# Nanobody design review: a FeoA-like domain

The target is the ferrous iron transporter FeoA-like domain-containing protein from Bacillota.

Target sequence: MVQPWNLAALGEGESGYVISVSTHPALKHRLEDLGLIPGTRVTCMARSPAGDPCAYLIRGALIALRQADAREIALRPAQEWRG

Starting nanobody, numbered sequentially along its chain: EVQLVESGGGLVQPGGSLTLSCAASGSISDIFAEAWYRQAPGKKRELVAGITRDDKAFYMDSVKGRFTISRDNAKNSVYLQMNSLRAEDTAVYYCAAMPETDLITPYWGQGTLVTVSS

Co-folded model of the target and the binder:
Amino acid sequence: MVQPWNLAALGEGESGYVISVSTHPALKHRLEDLGLIPGTRVTCMARSPAGDPCAYLIRGALIALRQADAREIALRPAQEWRG
Amino acid sequence: EVQLVESGGGLVQPGGSLTLSCAASGSISDIFAEAWYRQAPGKKRELVAGITRDDKAFYMDSVKGRFTISRDNAKNSVYLQMNSLRAEDTAVYYCAAMPETDLITPYWGQGTLVTVSS
Repeated sequence: MVQPWNLAALGEGESGYVISVSTHPALKHRLEDLGLIPGTRVTCMARSPAGDPCAYLIRGALIALRQADAREIALRPAQEWRG
Repeated sequence: EVQLVESGGGLVQPGGSLTLSCAASGSISDIFAEAWYRQAPGKKRELVAGITRDDKAFYMDSVKGRFTISRDNAKNSVYLQMNSLRAEDTAVYYCAAMPETDLITPYWGQGTLVTVSS
């Protein structure tokens, strides 16, 4: 029943923990070099009203990702509250 | 190529205020966001605040309510208004500009020192 959650599904201020990074290989390697690996906490800092890109905080560094790429990064919830 | 020049750093007493400026030049049309980072002695560089090209501002918890980021597009400049300064705000402050690409390697300024001391 629970839908897979991914980085593109984070609202502003929400966080999740990386399960996997399945983006194309070149982007995957760059993201892994920044520390985006299983277990890493990621927070959405800003979502563009036009849709792309969005800004994400990874280990103190801000990056921008298109939503198509963000969908390929599986997350589990950070459990900040229950709604 | 993008060049960033910070200014406005200095010595200030606790509770005081400073405004930092970051002037951008060069090929700036594809910048998605600008941000301020800081690096205190013995610590890693950390994000402080950012602002997107559609003027959405965001702040780390440590500075919310005390710092305000803003942008003046006519001057290609970004500002950080720092109020209620504390000793722990002492750091070199860096301006960063994030290109509109899949993975952002920021352009960095040279940094400006802020010292908060009695």

All structures and binding outcomes here are computed predictions, not measurements.

## CDR side chains across the target's strands and loops

Lys56Tyr + Leu103Tyr makes the modelled interaction weaker than in the starting nanobody, which serves as the template until a mutant betters it. In CDR2, Tyr56 trades a salt bridge with target Glu12 for a hydrogen bond. In CDR3, Tyr103 packs against target Leu27, Ala64 and Leu65 and hydrogen bonds to Asp69, where leucine only grazed the surface. The lost charge pair may outweigh those gains.

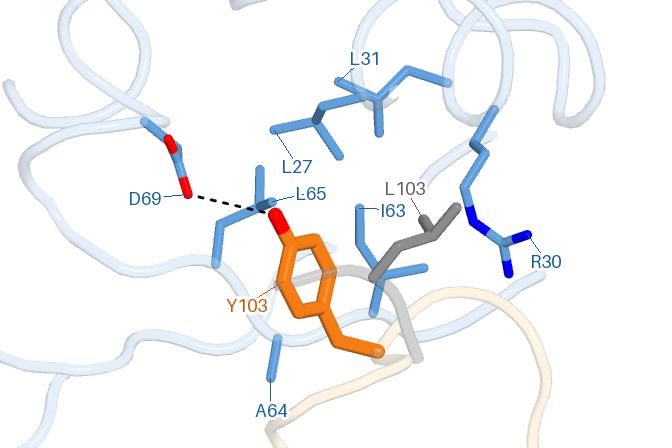
Leu103Tyr, with the old side chain gray, the new one orange and target residues, including Leu27, Ala64, Leu65 and Asp69, blue. These views use one predicted model apiece and draw its polar contacts as dashes; some don't hold up in repeat predictions, and the text doesn't count them.

With Phe32Leu + Asp54Glu + Ile104Thr, the modelled interface deteriorates. In CDR1, Phe32 covers target Pro53, Cys54, Ala55 and Ala64, while leucine reaches only Pro53 and Ala64. Glu54 adds contact with target Ser48, and Thr104 stays peripheral. Binder Met60 and Met98 also lose contacts, so thinner hydrophobic packing is a plausible cause.

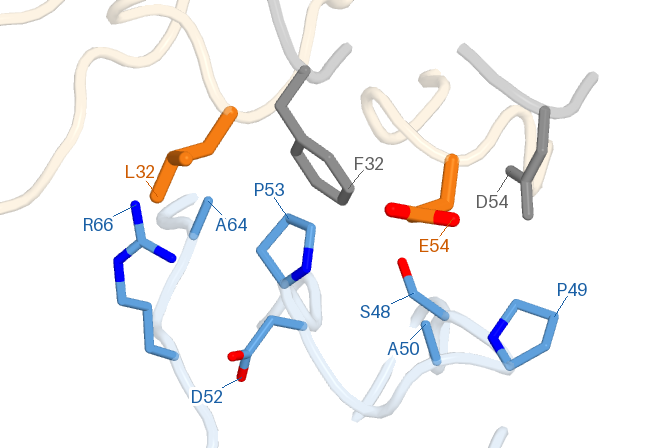
Phe32Leu + Asp54Glu beside target Ser48, Pro49, Pro53 and Ala64.

Asp54Glu + Phe58Leu + Asp102Tyr weakens the modelled interaction greatly. In the template, Asp54 touches target Pro49, Phe58 lies on target Met45, Ala46 and Leu62, and Asp102 has no stable partner. The mutant cannot be placed reliably, so contacts cannot show which mutation is responsible.

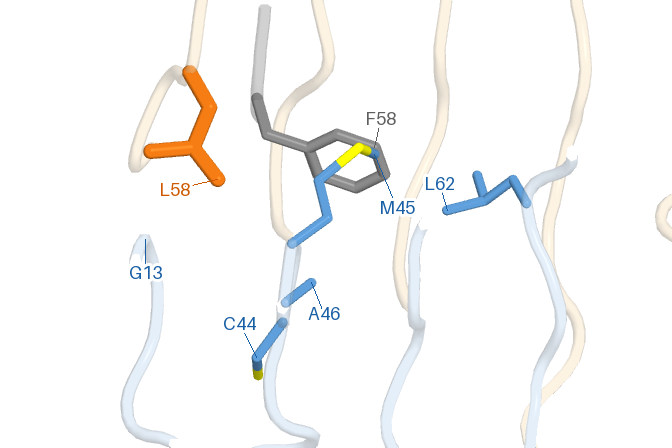
Phe58Leu near target Met45, Ala46 and Leu62.

The modelled interaction gets weaker with Arg53Lys + Lys56Trp + Ile104Val. Binder position 53 makes no lasting contact either way. Trp56 rests against target Glu12 and Pro49 but cannot form lysine's salt bridge, while Val104 gains packing on target Arg30 and Ile63. Losing the positive charge opposite Glu12 is again a possible cost.

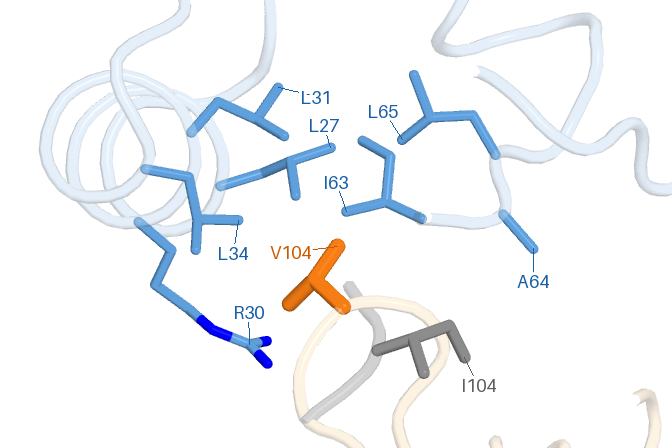
Ile104Val among target Arg30, Leu34 and Ile63.

Under Lys56Glu + Met98Phe, the modelled interface deteriorates sharply, and no dependable binding arrangement emerges. Glu56 may repel target Glu12, and a rigid ring may fit poorly where flexible Met98 lay along target Leu62, Ile63 and Ala64. Neither effect is isolated.

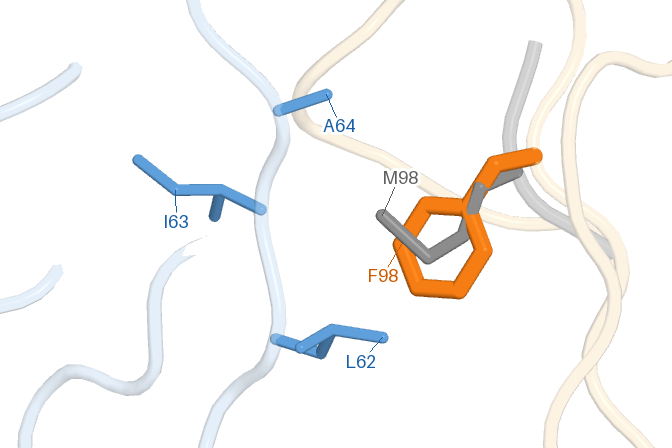
Met98Phe beside target Leu62, Ile63 and Ala64.

## The CDR2 tip and the target's Pro49 loop

Asp54Trp improves the modelled interface and becomes the template. Aspartate touched only target Pro49, whereas tryptophan spreads across Arg47, Ser48 and Pro49. Its broad ring probably suits this loop, since proline packs well against aromatic faces. The new template also holds CDR3 closer, with Asp102 and Thr105 bonding to target Arg30.

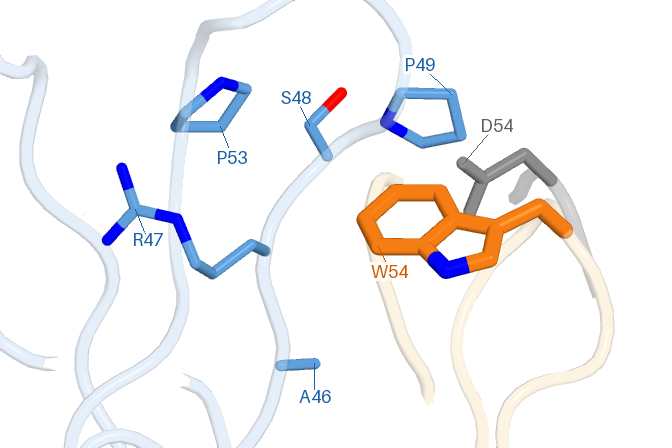
Asp54Trp beside target Arg47, Ser48 and Pro49.

Trp54Gly + Thr105Lys leaves the modelled interaction far weaker than in this template. Glycine gives up all packing on target Arg47 to Pro49, and Lys105 loses threonine's hydrogen bond to target Arg30 without finding another partner. CDR2 and CDR3 thus each lose a hold, which may explain the size of the drop.

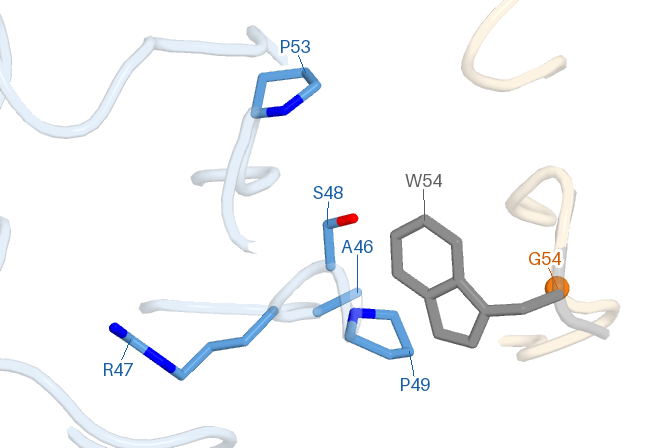
Trp54Gly with target residues Ala46 to Pro49.

Phe32Met + Trp54Ile + Ile104Tyr brings a large deterioration of the modelled interface, with no trustworthy placement. It removes the rings covering target Pro53 and Pro49 and introduces a bulky tyrosine where Ile104 met the target helix at Arg30, Leu31 and Leu34. Any of these could contribute.

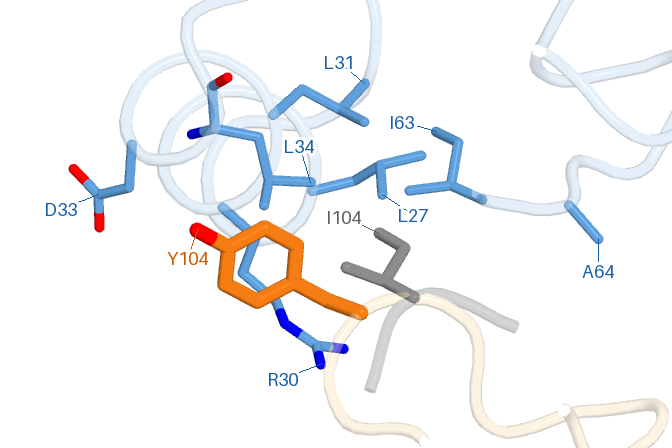
Ile104Tyr, laid onto the template's pose, near target Arg30, Leu31 and Leu34.

## CDR3 between the target's helix and its Leu62 strand

With Met98Ile + Thr105Gly, the modelled interaction gets much weaker. Ile98 only skims target Leu62 and Ile63, where methionine packed, and Gly105 drops the hydrogen bond to target Arg30. The framework loosens too: binder Tyr37 leaves target Ala61, and binder Leu47 loses its backbone hydrogen bond to target Gly60 and its packing on Leu62. A more flexible CDR3 might unsettle these neighbours.

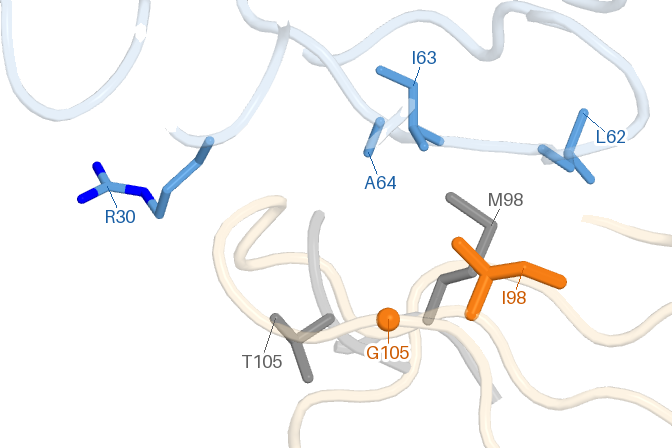
Met98Ile + Thr105Gly with target Arg30, Leu62, Ile63 and Ala64.

Leu103Tyr, this time alone, weakens the modelled interaction. Tyrosine keeps the packing on target Pro53 and Ala64 and the backbone hydrogen bond to Ala64, but exchanges Leu65 for packing and a hydrogen bond with Arg66. That polar contact seems a poor substitute for leucine's hydrophobic fit.

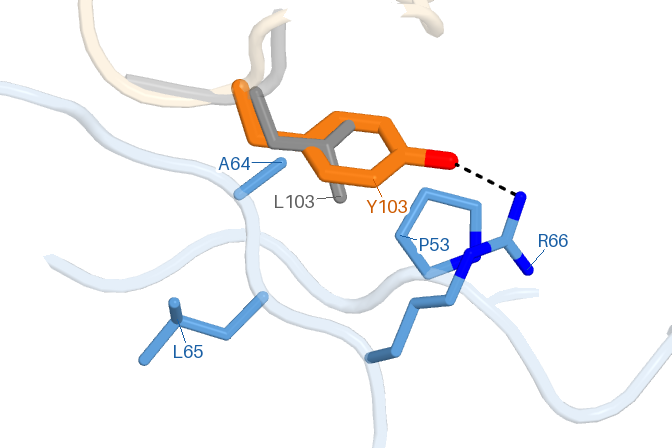
Leu103Tyr among target Pro53, Ala64, Leu65 and Arg66.

The modelled interface deteriorates severely with Phe32His + Asp102Tyr + Ile104Leu. His32 loses target Ala55, and Leu104 merely brushes target Arg30. Tyr102 gives up the salt bridge to Arg30, though it makes a backbone hydrogen bond there and reaches target His24, Leu27, Leu65 and Asp69. The binder shifts and sheds framework packing, which the new contacts apparently cannot repay.

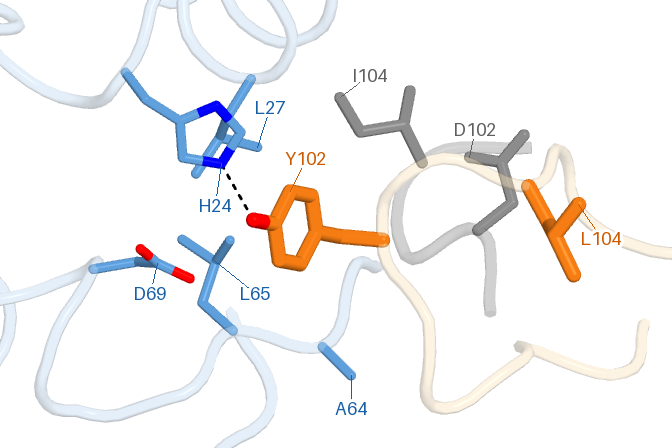
Asp102Tyr + Ile104Leu, with the old binder laid onto the new pose, near target His24, Leu27, Leu65 and Asp69.

Leu103Thr + Ile104Val yields a weaker modelled interaction. Thr103 abandons leucine's packing on target Pro53, Ala64 and Leu65, along with the backbone bond to Ala64. Val104 stays on the target helix, swapping Leu31 for the strand's Ile63. These smaller side chains probably fill the space less well, and framework contacts with target Gly60 and Ala61 also go.

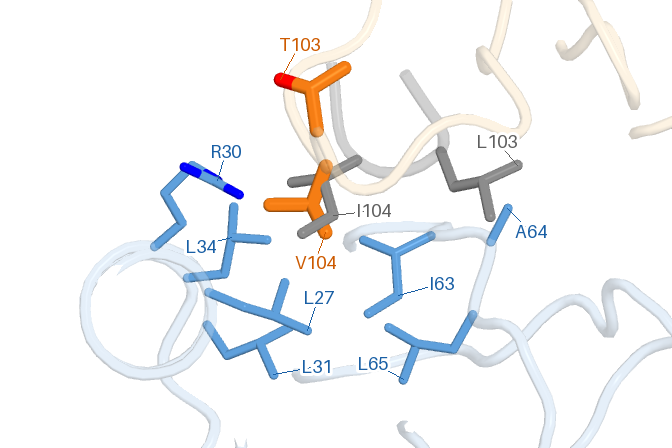
Leu103Thr + Ile104Val near target Arg30, Leu34, Ile63 and Ala64.

## The rim of the interface

On its own, Trp54Gly makes the modelled interaction weaker. Packing on target Arg47, Ser48 and Pro49 disappears, and new contacts from binder Phe32 and Lys56 do not compensate. This isolates the value of the tryptophan, and the milder drop suggests that Thr105Lys added a cost in the earlier pairing.

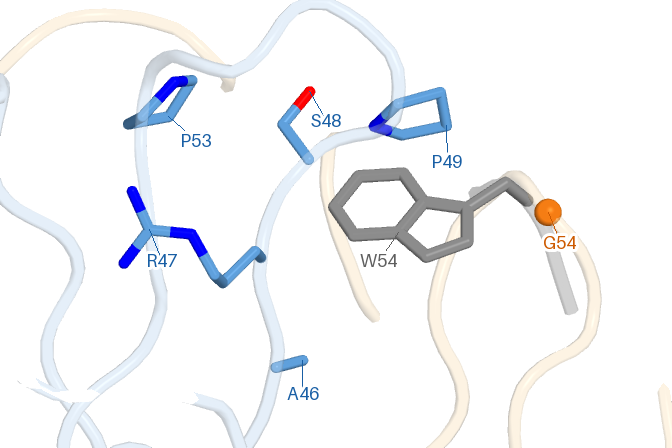
Trp54Gly opposite target Arg47, Ser48 and Pro49.

With Glu100Phe in CDR3, the modelled interface deteriorates. Glutamate hardly reached target Arg66, whereas phenylalanine lies against Pro53, Ala64 and Arg66. However, binder Tyr37 loses target Ala61, and binder Leu47 loses target Gly60 and Leu62. Although Tyr37 picks up a hydrogen bond to Gly60, the added ring appears to come at the framework's expense.

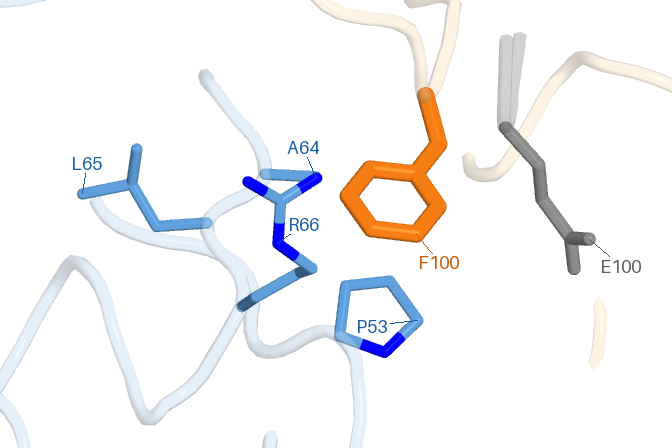
Glu100Phe beside target Pro53, Ala64 and Arg66.

Pro106Leu weakens the modelled interaction. Proline had no lasting target contact, and leucine only grazes target Leu62. Meanwhile binder Tyr37 loses target Ala61, and binder Ile104 moves from target Leu31 to Ile63. Proline may help indirectly by holding CDR3 in shape.

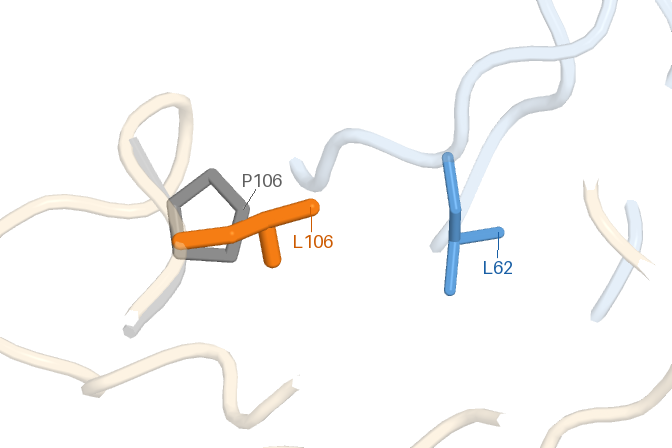
Pro106Leu near target Leu62.

## Around target Leu62 and Arg30

Met98Trp + Asp102Gly makes the modelled interaction far weaker. Trp98 adds a hydrogen bond to the backbone of target Leu62 but loses Ile63, and Gly102 forfeits the salt bridge to target Arg30. Framework packing on target Ala61 and Leu57 also lapses. Crowding by the large ring and loss of the charge pair are both plausible causes.

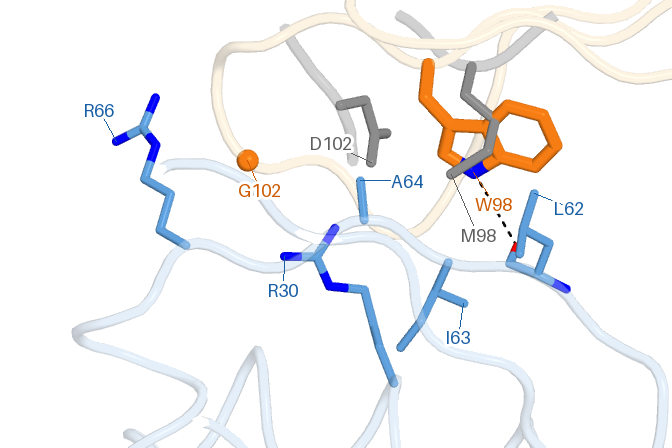
Met98Trp + Asp102Gly with target Arg30, Leu62 and Ile63.

With Phe58Leu + Met98Ile, the modelled interface improves, and both mutations enter the template. Leu58 keeps target Met45 and Leu62 while releasing Ala46, and Ile98 keeps Leu62 while releasing Ile63. Binder Ile104 takes up Ile63 in place of target Leu31, and binder Lys56 gains packing on target Glu12. These contacts do not clearly explain the gain. Each mutation appeared earlier in a much poorer mutant, so its company evidently matters.

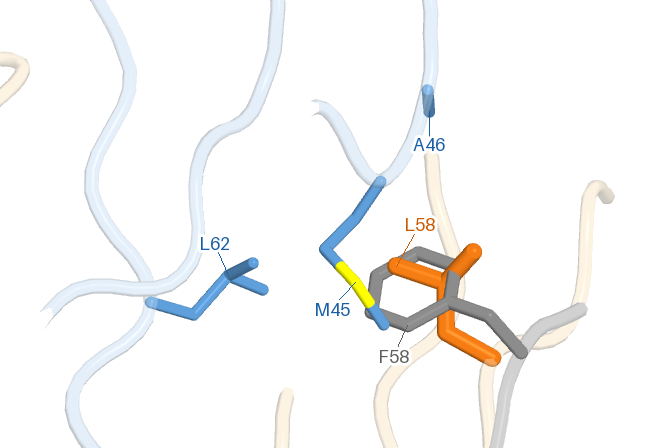
Phe58Leu beside target Met45, Ala46 and Leu62.

Thr52Leu + Ile104Leu + Thr105Lys makes the modelled interaction stronger, and all are kept. In CDR2, Leu52 lightly touches target Ala55 as well as Ala46, which threonine also brushed. Leu104 leaves target Ile63 and Leu65 to sit on the helix at Arg30, Leu31 and Leu34, while Lys105 loses the hydrogen bond to Arg30. Binder Glu100 gains a backbone hydrogen bond to target Arg66, but binder Leu103 loses its own to target Ala64, and Ile98 comes off target Leu62. Better helix packing may contribute, though the mixed changes single out no mutation.

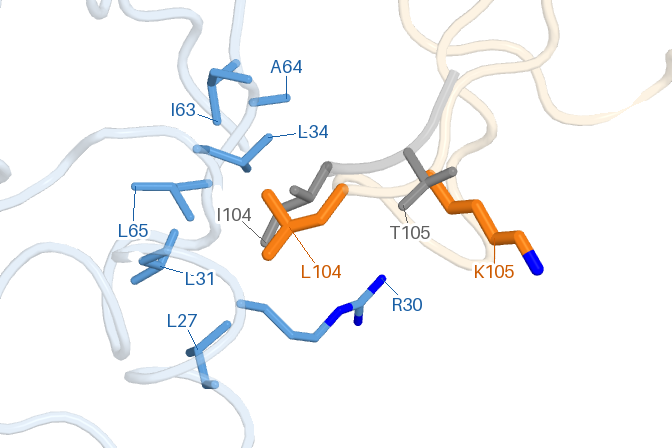
Ile104Leu + Thr105Lys beside target Arg30, Leu31 and Leu34.

## The whole interface

The best design carries Thr52Leu + Asp54Trp + Phe58Leu + Met98Ile + Ile104Leu + Thr105Lys. Its modelled interface is far better than the starting one and is predicted with confidence.

Final sequence: EVQLVESGGGLVQPGGSLTLSCAASGSISDIFAEAWYRQAPGKKRELVAGILRWDKALYMDSVKGRFTISRDNAKNSVYLQMNSLRAEDTAVYYCAAIPETDLLKPYWGQGTLVTVSS

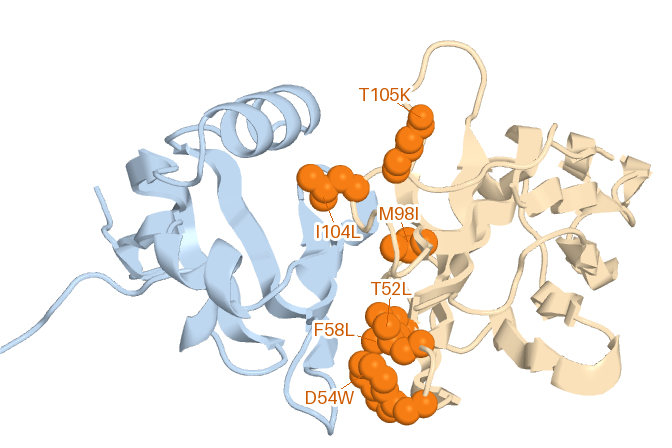
The final complex, with the target pale blue, the binder pale orange and side chains that differ from the start as orange spheres.

The predictions favor a binder whose framework sits along the target's Leu57 to Leu62 segment. Binder Tyr37, Lys44 and Leu47 hydrogen bond to the backbone of target Leu62, Arg59 and Gly60 respectively, and binder Met60 covers Leu57. Beside this, they favor aromatic rings over the target's prolines: Phe32 on Pro53 and Trp54 on the Pro49 loop. Trp54 is the only gain traced to a single mutation.

Medium aliphatic side chains suit the other hydrophobic patches, with binder Leu58 on target Met45 and Leu62, Leu103 on target Pro53 and Ala64 to Arg66, and Leu104 on the helix. Complementary charges appear worth keeping at binder Lys56, facing target Glu12, and Asp102, facing target Arg30. Every mutant that replaces either fares worse, though always alongside other mutations.

The predictions discourage aromatic residues at binder positions 100 and 103, glycine at 54 and leucine in place of Pro106. On evidence from combinations only, they also discourage large rings at 98 and glycines at 102 or 105. Added CDR3 contacts tend not to pay when they loosen the framework, but a conservative mutation from a poor combination can deserve another test with different partners.